The target is a SUEL-type lectin domain-containing protein from Brassicaceae, and the sequence used may cover just one domain.

Target sequence: MDVPLHGHGKRILSGSTRSPRSDSGANGYTVCADTSEVQGKMMPPDFDCQQGDVISAIKFADYGQATGACGTYKRGKCGGRNTLNIVKKRCLGKGKCELLAPGKIFGPTNCKGTIRLVIEATCKKT

Starting binder: NLREELEDLLEVVELAVPLLRYLRRTQGPNSPRVRFYTRRKRRYVRRAIRVAAEVAAEEGGGGAAA

The predicted pose of the binder on its target:
């Protein structure tokens, strides 16, 4: 059975050629991390910029039950209260963003059911 | 802080065990997800061993520097 890879961080590398909605600066491109709990546990998301580039902006971040896909995320009814600020503090200016132990980092939620961590970020050349 | 990093790494390794058990059971030991998380767990285990050695050196030998 072929099950699509889900919950791993993904990089969207094609935004630089036609990037009508994700471009926030010169030579910028979008990367997304999108992972969900499995058995109530969440492995750290793994997203990074291309070699030599850094994370220049965090466009969206939610630790809860967001919907949508990279470029179209929308916040759900529940989630962590400070997710965006935490991601900005930990990730801005870095070539990769390591978020070990997401439950400790982002804190409790009021969600019932599976938690999804989504981050949409901009990378750019340094 | 080395001790905080070690604690976080150990938590990641601990959560990876039941996740891999579940994925092996449901998708088979050679599935792309099992391979991916096995490589990630191994990377985190190696890093945890390195950080643990640094913690031990700091506690056993680092006291002489204070």
């Amino acid at each position: 059975m072929d099950v699509p890879l889900h919950g791993h961080g993904k990089r969207i590398l094609s935004g630089s050629t036609r990037s009508p909605r994700s471009d926030s600066g010169a030579n910028g491109y979008t990367v997304c991390a999108d992972t969900s709990e499995v058995q109530g546990k969440m492995m750290p998301p793994d997203f990074d910029c291309q070699q030599g580039d850094v994370i220049s902006a965090i466009k969206f971040a939610d630790y809860g039950q967001a919907t949508g896909a990279c470029g179209t995320y929308k916040r759900g009814k529940c989630g962590g209260r400070n997710t965006l600020n935490i991601v900005k503090k930990r990730c801005l200016g870095k070539g990769k963003c390591e978020l070990l132990a997401p439950g400790k980092i982002f804190g409790p939620t009021n969600c019932k059911g599976t938690i999804r961590l989504v981050i949409e970020a901009t990378c750019k050349k340094t | 802080n080395l001790r905080e990093e070690l604690e976080d790494l150990l938590e990641v390794v601990e959560l990876a065990v039941p996740l891999l058990r579940y994925l092996r059971r449901t998708q088979g030991p050679n599935s792309p997800r099992v391979r991916f998380y096995t490589r990630r767990k191994r990377r985190y285990v190696r890093r945890a061993i390195r950080v643990a050695a640094e913690v031990a050196a700091e506690e056993g030998g680092g006291g002489a520097a204070a």

The starting design is a 66-residue minibinder with two main helices, and it has no reliable modelled position on the target. Nothing here is measured: all structures and binding effects are computational predictions. Each candidate applies one or more swaps to the baseline, the best design so far.

## Candidate 1: position 36

After F36->L, predicted affinity for the target is higher. The binder now adopts a credible pose, yet L36, on helix 2, makes no consistent target contact. The contacts do not explain the gain, which may be an indirect effect on how the helices sit. This becomes the baseline.

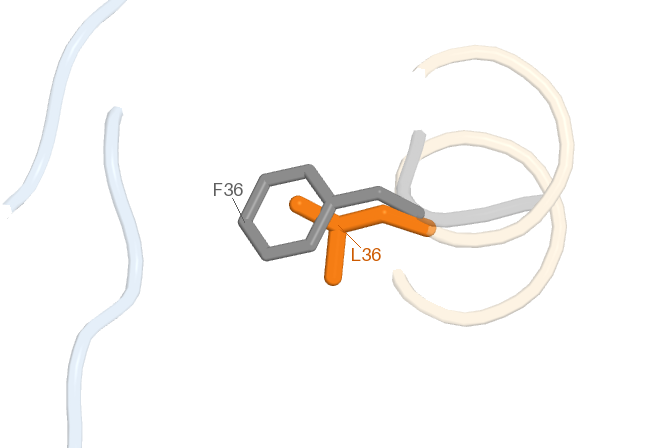
F36->L, with no target residue near enough to draw; close-ups show the old side chain in gray, the new in orange and target residues in blue. Each close-up shows one of several predicted models, with close polar atoms joined by dashes; only those that persist from model to model count as bonds in the text.

## Candidate 2: position 47

In this binder, R47->E leaves predicted binding about the same. On helix 2, R47 forms a salt bridge with target E98 but also lies near the like-charged target K96. Glutamate engages neither, so losing an attraction and a repulsion together may roughly cancel. R47 stays.

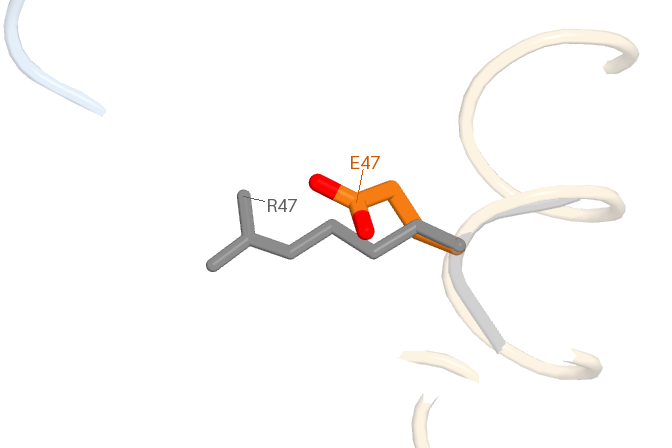
R47->E, with no target residue within drawing range.

## Candidate 3: position 41

The modelled interaction between the target and the K41->A variant is essentially unaffected. Binder K41, on helix 2, only grazes target M43, and alanine does likewise. The long, charged side chain seems to add little here. The baseline is unchanged.

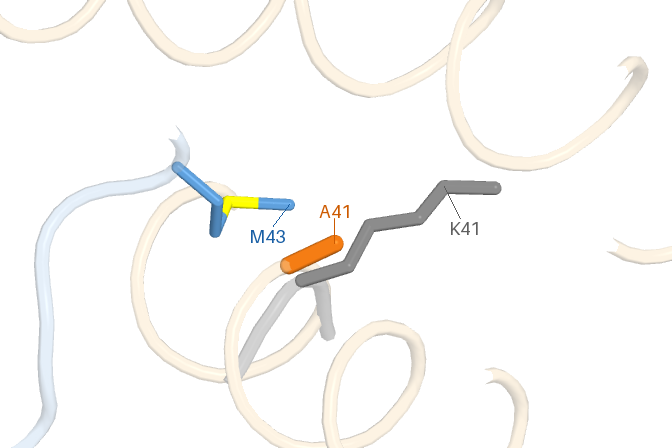
K41->A beside target M43.

## Candidate 4: position 22

The Y22->M variant loses predicted affinity. Y22, on helix 1, rests against target V38; with methionine, the binder has no dependable pose. A flexible chain may be a poor substitute for the ring's broad, rigid face. Y22 stays.

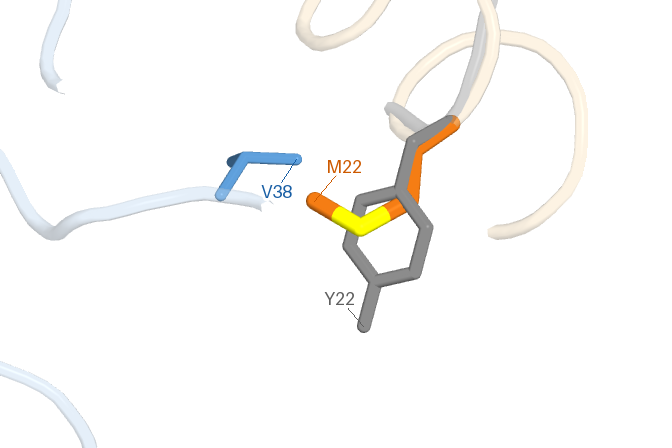
Y22->M near target V38.

## Candidate 5: position 22

Y22->L against the baseline: the predicted binding advantage goes to the baseline. Leucine also gives up the tyrosine's contact with target V38 and leaves the pose uncertain. With both aliphatic replacements falling short, hydrophobicity alone seems insufficient, and the ring or its hydroxyl probably matters. Y22 is kept.

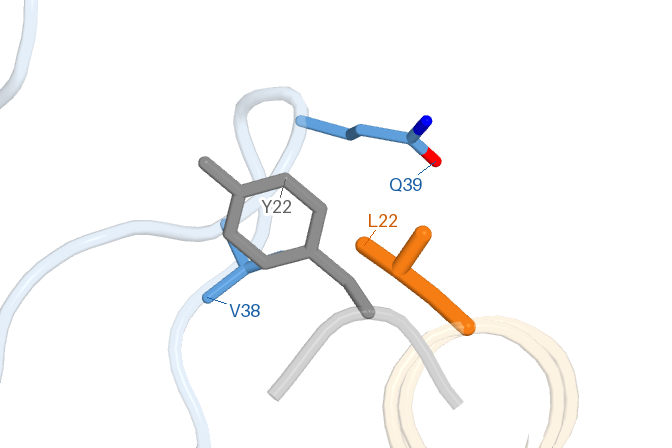
Y22->L with target V38 and Q39.

## Candidate 6: position 44

For binding to the target, Y44->G is predicted to be harmful. Binder Y44, on helix 2, lies against target P44 and L100, a nonpolar surface well suited to an aromatic ring. With glycine, no reliable pose remains. Both the lost packing and glycine's tendency to loosen helices could contribute. Y44 stays.

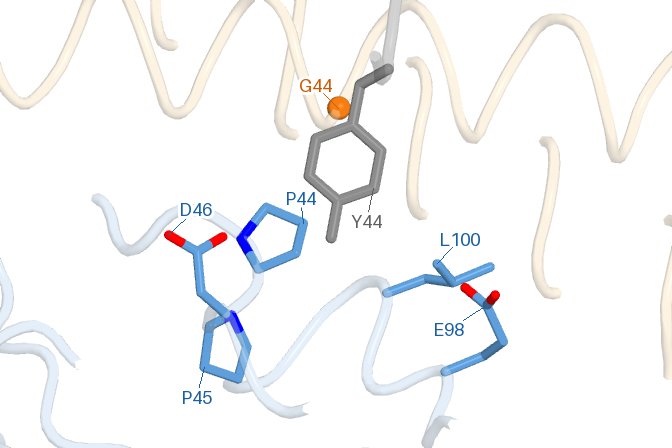
Y44->G with target P44, L100 and neighboring residues.

## Candidate 7: position 15

After L15->N, computed affinity is higher. Both side chains pack against target K41 from helix 1, and binder L19 now also reaches target M42. A small polar amide may suit the lysine's surroundings better than leucine does, letting the helix settle closer. N15 joins the baseline.

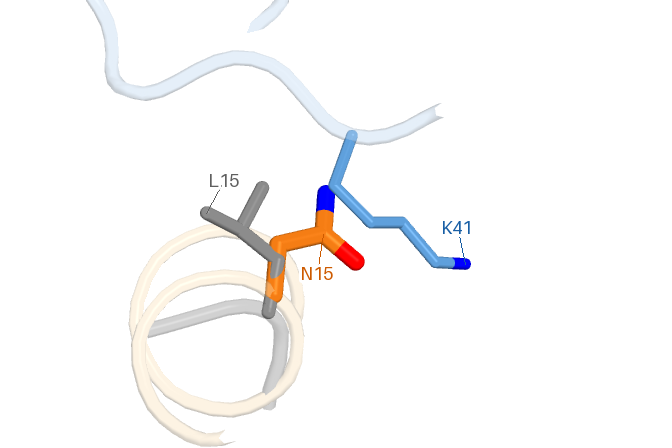
L15->N beside target K41.

## Candidate 8: position 19

In this binder, L19->I boosts predicted binding. Isoleucine, on helix 1, touches the same target residues as leucine: V38, K41 and M42. On helix 2, binder R40 gains contact with target P45. Branching nearer the backbone may fit this loop better and subtly adjust the binder's seating. I19 is carried forward.

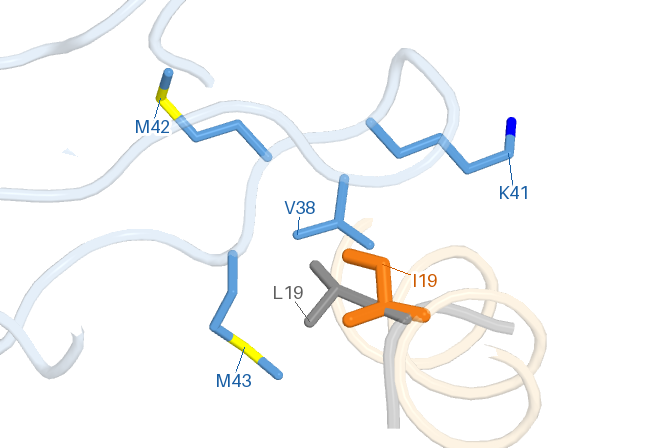
L19->I among target V38, K41, M42 and M43.

## Candidate 9: position 40

The modelled interaction between the target and the R40->K variant benefits. Arginine packs against target M43 and P45 and forms a salt bridge with D46. Lysine trades these for a hydrogen bond to the backbone of target P44, while binder V12, A16 and I19 all gain contact with target M43. The slimmer side chain plausibly lets helix 1 close around that methionine. K40 enters the baseline.

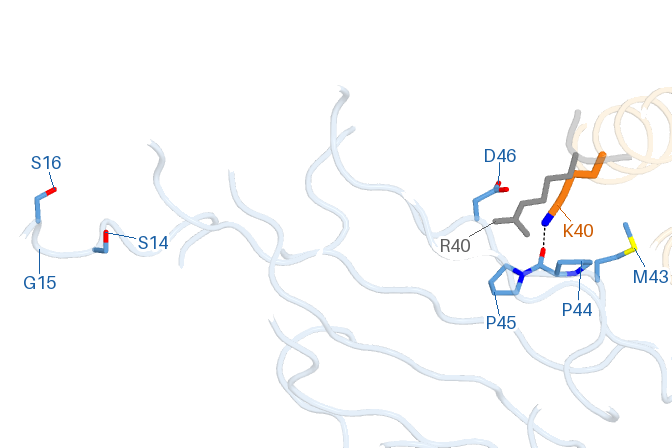
R40->K with target M43, P44, P45 and D46.

## Candidate 10: position 37

The Y37->G variant suffers a large loss of predicted affinity. Y37 covers target M43 from helix 2, and without its side chain the binder has no convincing pose. Aromatic rings pair well with methionine, so glycine probably removes an important support, and may weaken the helix too. Y37 stays.

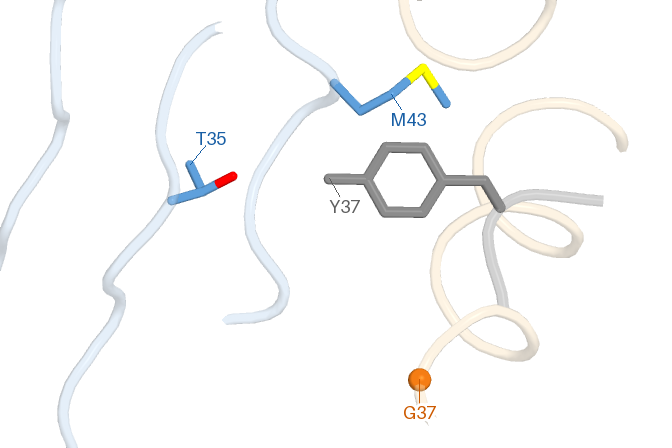
Y37->G near target T35 and M43.

## Candidate 11: positions 19 and 41

I19->H + K41->M against the baseline: a large predicted advantage to the baseline. H19 still touches target V38 and M43 but loses target K41, and binder M41 no longer brushes M43. Binder V12 loses M43, binder L23 loses V38, and the salt bridge to target D46 passes from binder R43 to K40.

A polar, flat histidine on this largely nonpolar patch is the likelier cause, given that position 41 tolerates alanine, but the swaps are not separated. Neither is kept.

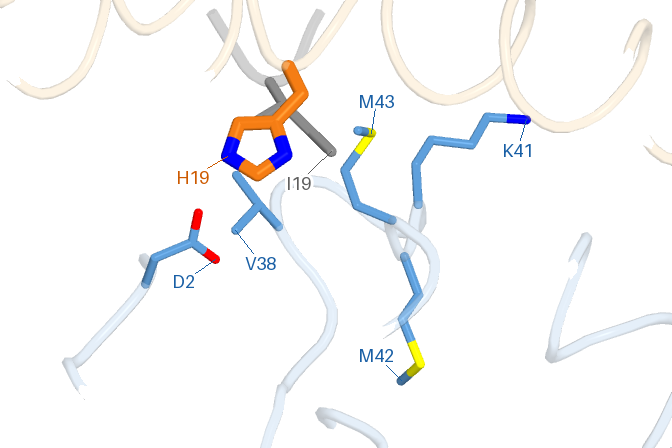
I19->H with target V38, K41, M42 and M43.

## Candidate 12: positions 11 and 12

For binding to the target, E11->I + V12->A is predicted to be beneficial. On helix 1, E11 only skims target A101, whereas isoleucine packs against it. V12 touches target M43, P44 and L100; alanine keeps only P44. Binder E7 gains a salt bridge with target K104, and K40 gains one with target D46 along with packing on M43. Binder R43 loses its bridge to D46, and Y44 its contact with M43.

A nonpolar partner for A101 and less bulk next door may seat the helix better, though neither swap can be credited alone. Both join the baseline.

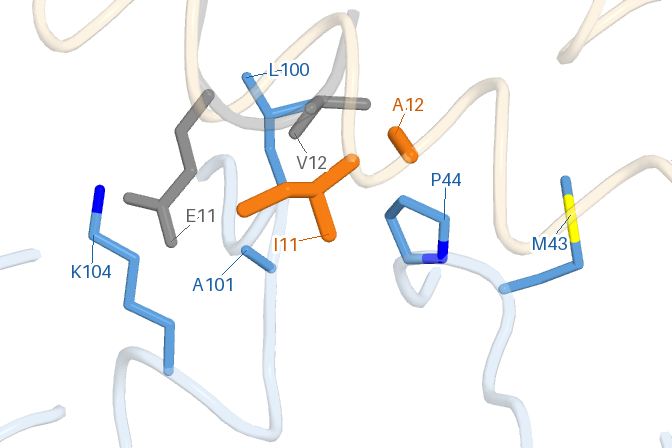
E11->I + V12->A with target M43, P44, L100, A101 and K104.

## Candidate 13: position 19

After I19->M, predicted affinity is much lower. Isoleucine contacts target V38, K41, M42 and M43; methionine retains only V38 and M43, and the pose shifts. Binder N15 gains a hydrogen bond to the backbone of target M42, and P18 replaces Y22 against target Q39, but these do not compensate. The site appears to prefer a compact, branched shape. I19 stays.

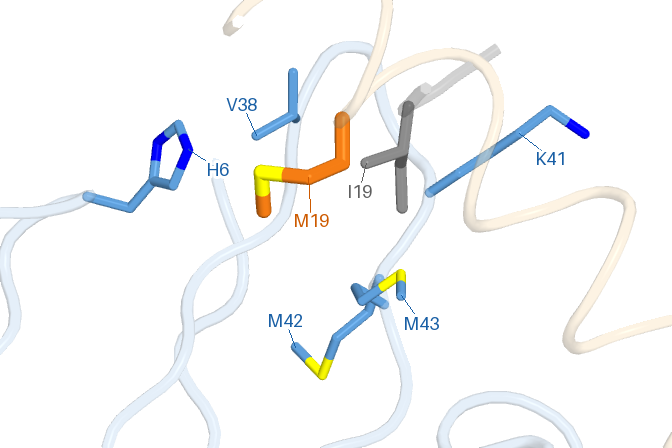
I19->M among target V38, K41, M42 and M43.

## Candidate 14: position 26

In this binder, T26->K makes little difference to predicted binding. Neither side chain at this helix 1 position holds a contact with the target, so the added charge has no evident partner. The baseline stands.

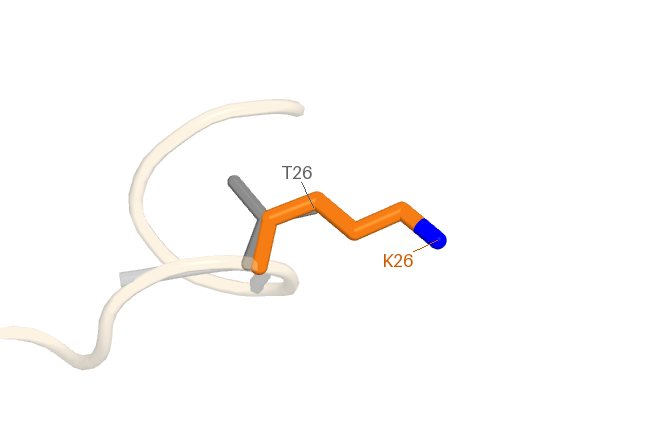
T26->K, with no target residue close enough to show.

## Candidate 15: position 4

The modelled interaction between the target and the E4->M variant is about the same. E4, early in helix 1, only brushes target K104, and methionine makes no lasting contact. The glutamate seems too peripheral for its charge to matter much. E4 stays.

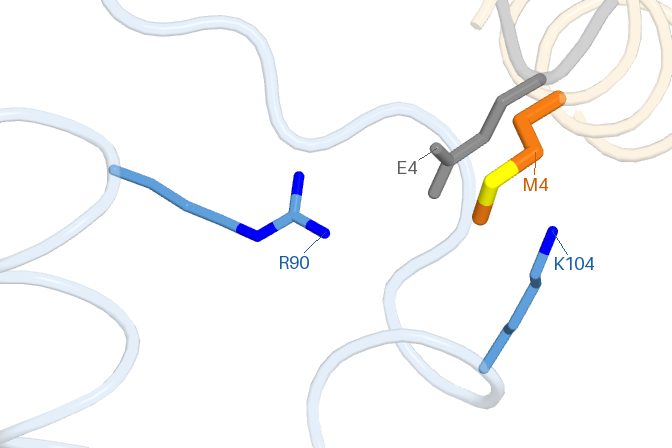
E4->M near target R90 and K104.

## Candidate 16: positions 33 and 37

The R33->T + Y37->F variant roughly keeps its predicted affinity. On helix 2, threonine drops R33's faint contact with target V38, while phenylalanine packs on target M43 as tyrosine does. This suggests that the ring at 37 matters more than its hydroxyl, although the swaps are tested only together. Neither is adopted.

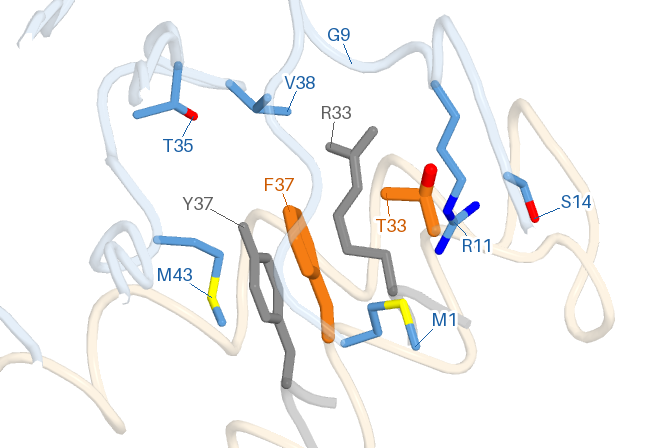
R33->T + Y37->F with nearby target residues including T35, V38 and M43.

## The final design

The best design is candidate 12, carrying E11->I + V12->A + L15->N + L19->I + F36->L + R40->K. Its predicted binding is far better than that of the starting design, and its interface is modelled with confidence.

Final sequence: NLREELEDLLIAVENAVPILRYLRRTQGPNSPRVRLYTRKKRRYVRRAIRVAAEVAAEEGGGGAAA

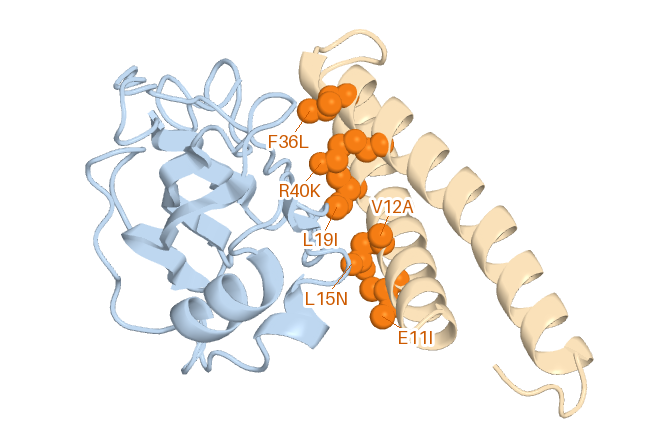
The final complex, with the target in pale blue, the binder in pale orange and side chains that differ from the start as orange spheres.

## What this target wants

The predictions favor a binder that packs closely along the target loop from V38 to D46 and reaches L100 and A101. Target M43 is central, surrounded by binder A16, I19, Y37 and K40. Position 19 does best with compact, branched isoleucine. Positions 22, 37 and 44 favor aromatic side chains: 22 against target V38 and Q39, 37 against M43, and 44 against P44 and L100. Nonpolar I11 and small A12 are favored as a pair, facing target A101 and P44.

Polar residues complete the modelled interface. Asparagine is preferred to leucine at 15, beside target K41. Lysine is preferred to arginine at 40, where it meets the target's P44 backbone and D46. Acidic binder E7 and D8 pair with target K104, while R47's bridge to target E98 appears dispensable where tested.

The predictions argue against glycine at 37 or 44, methionine or leucine at 22, and methionine or probably histidine at 19. The swaps tried at 4, 26 and 33, and alanine at 41, offer little. Leucine is favored over phenylalanine at 36, even without a steady target contact.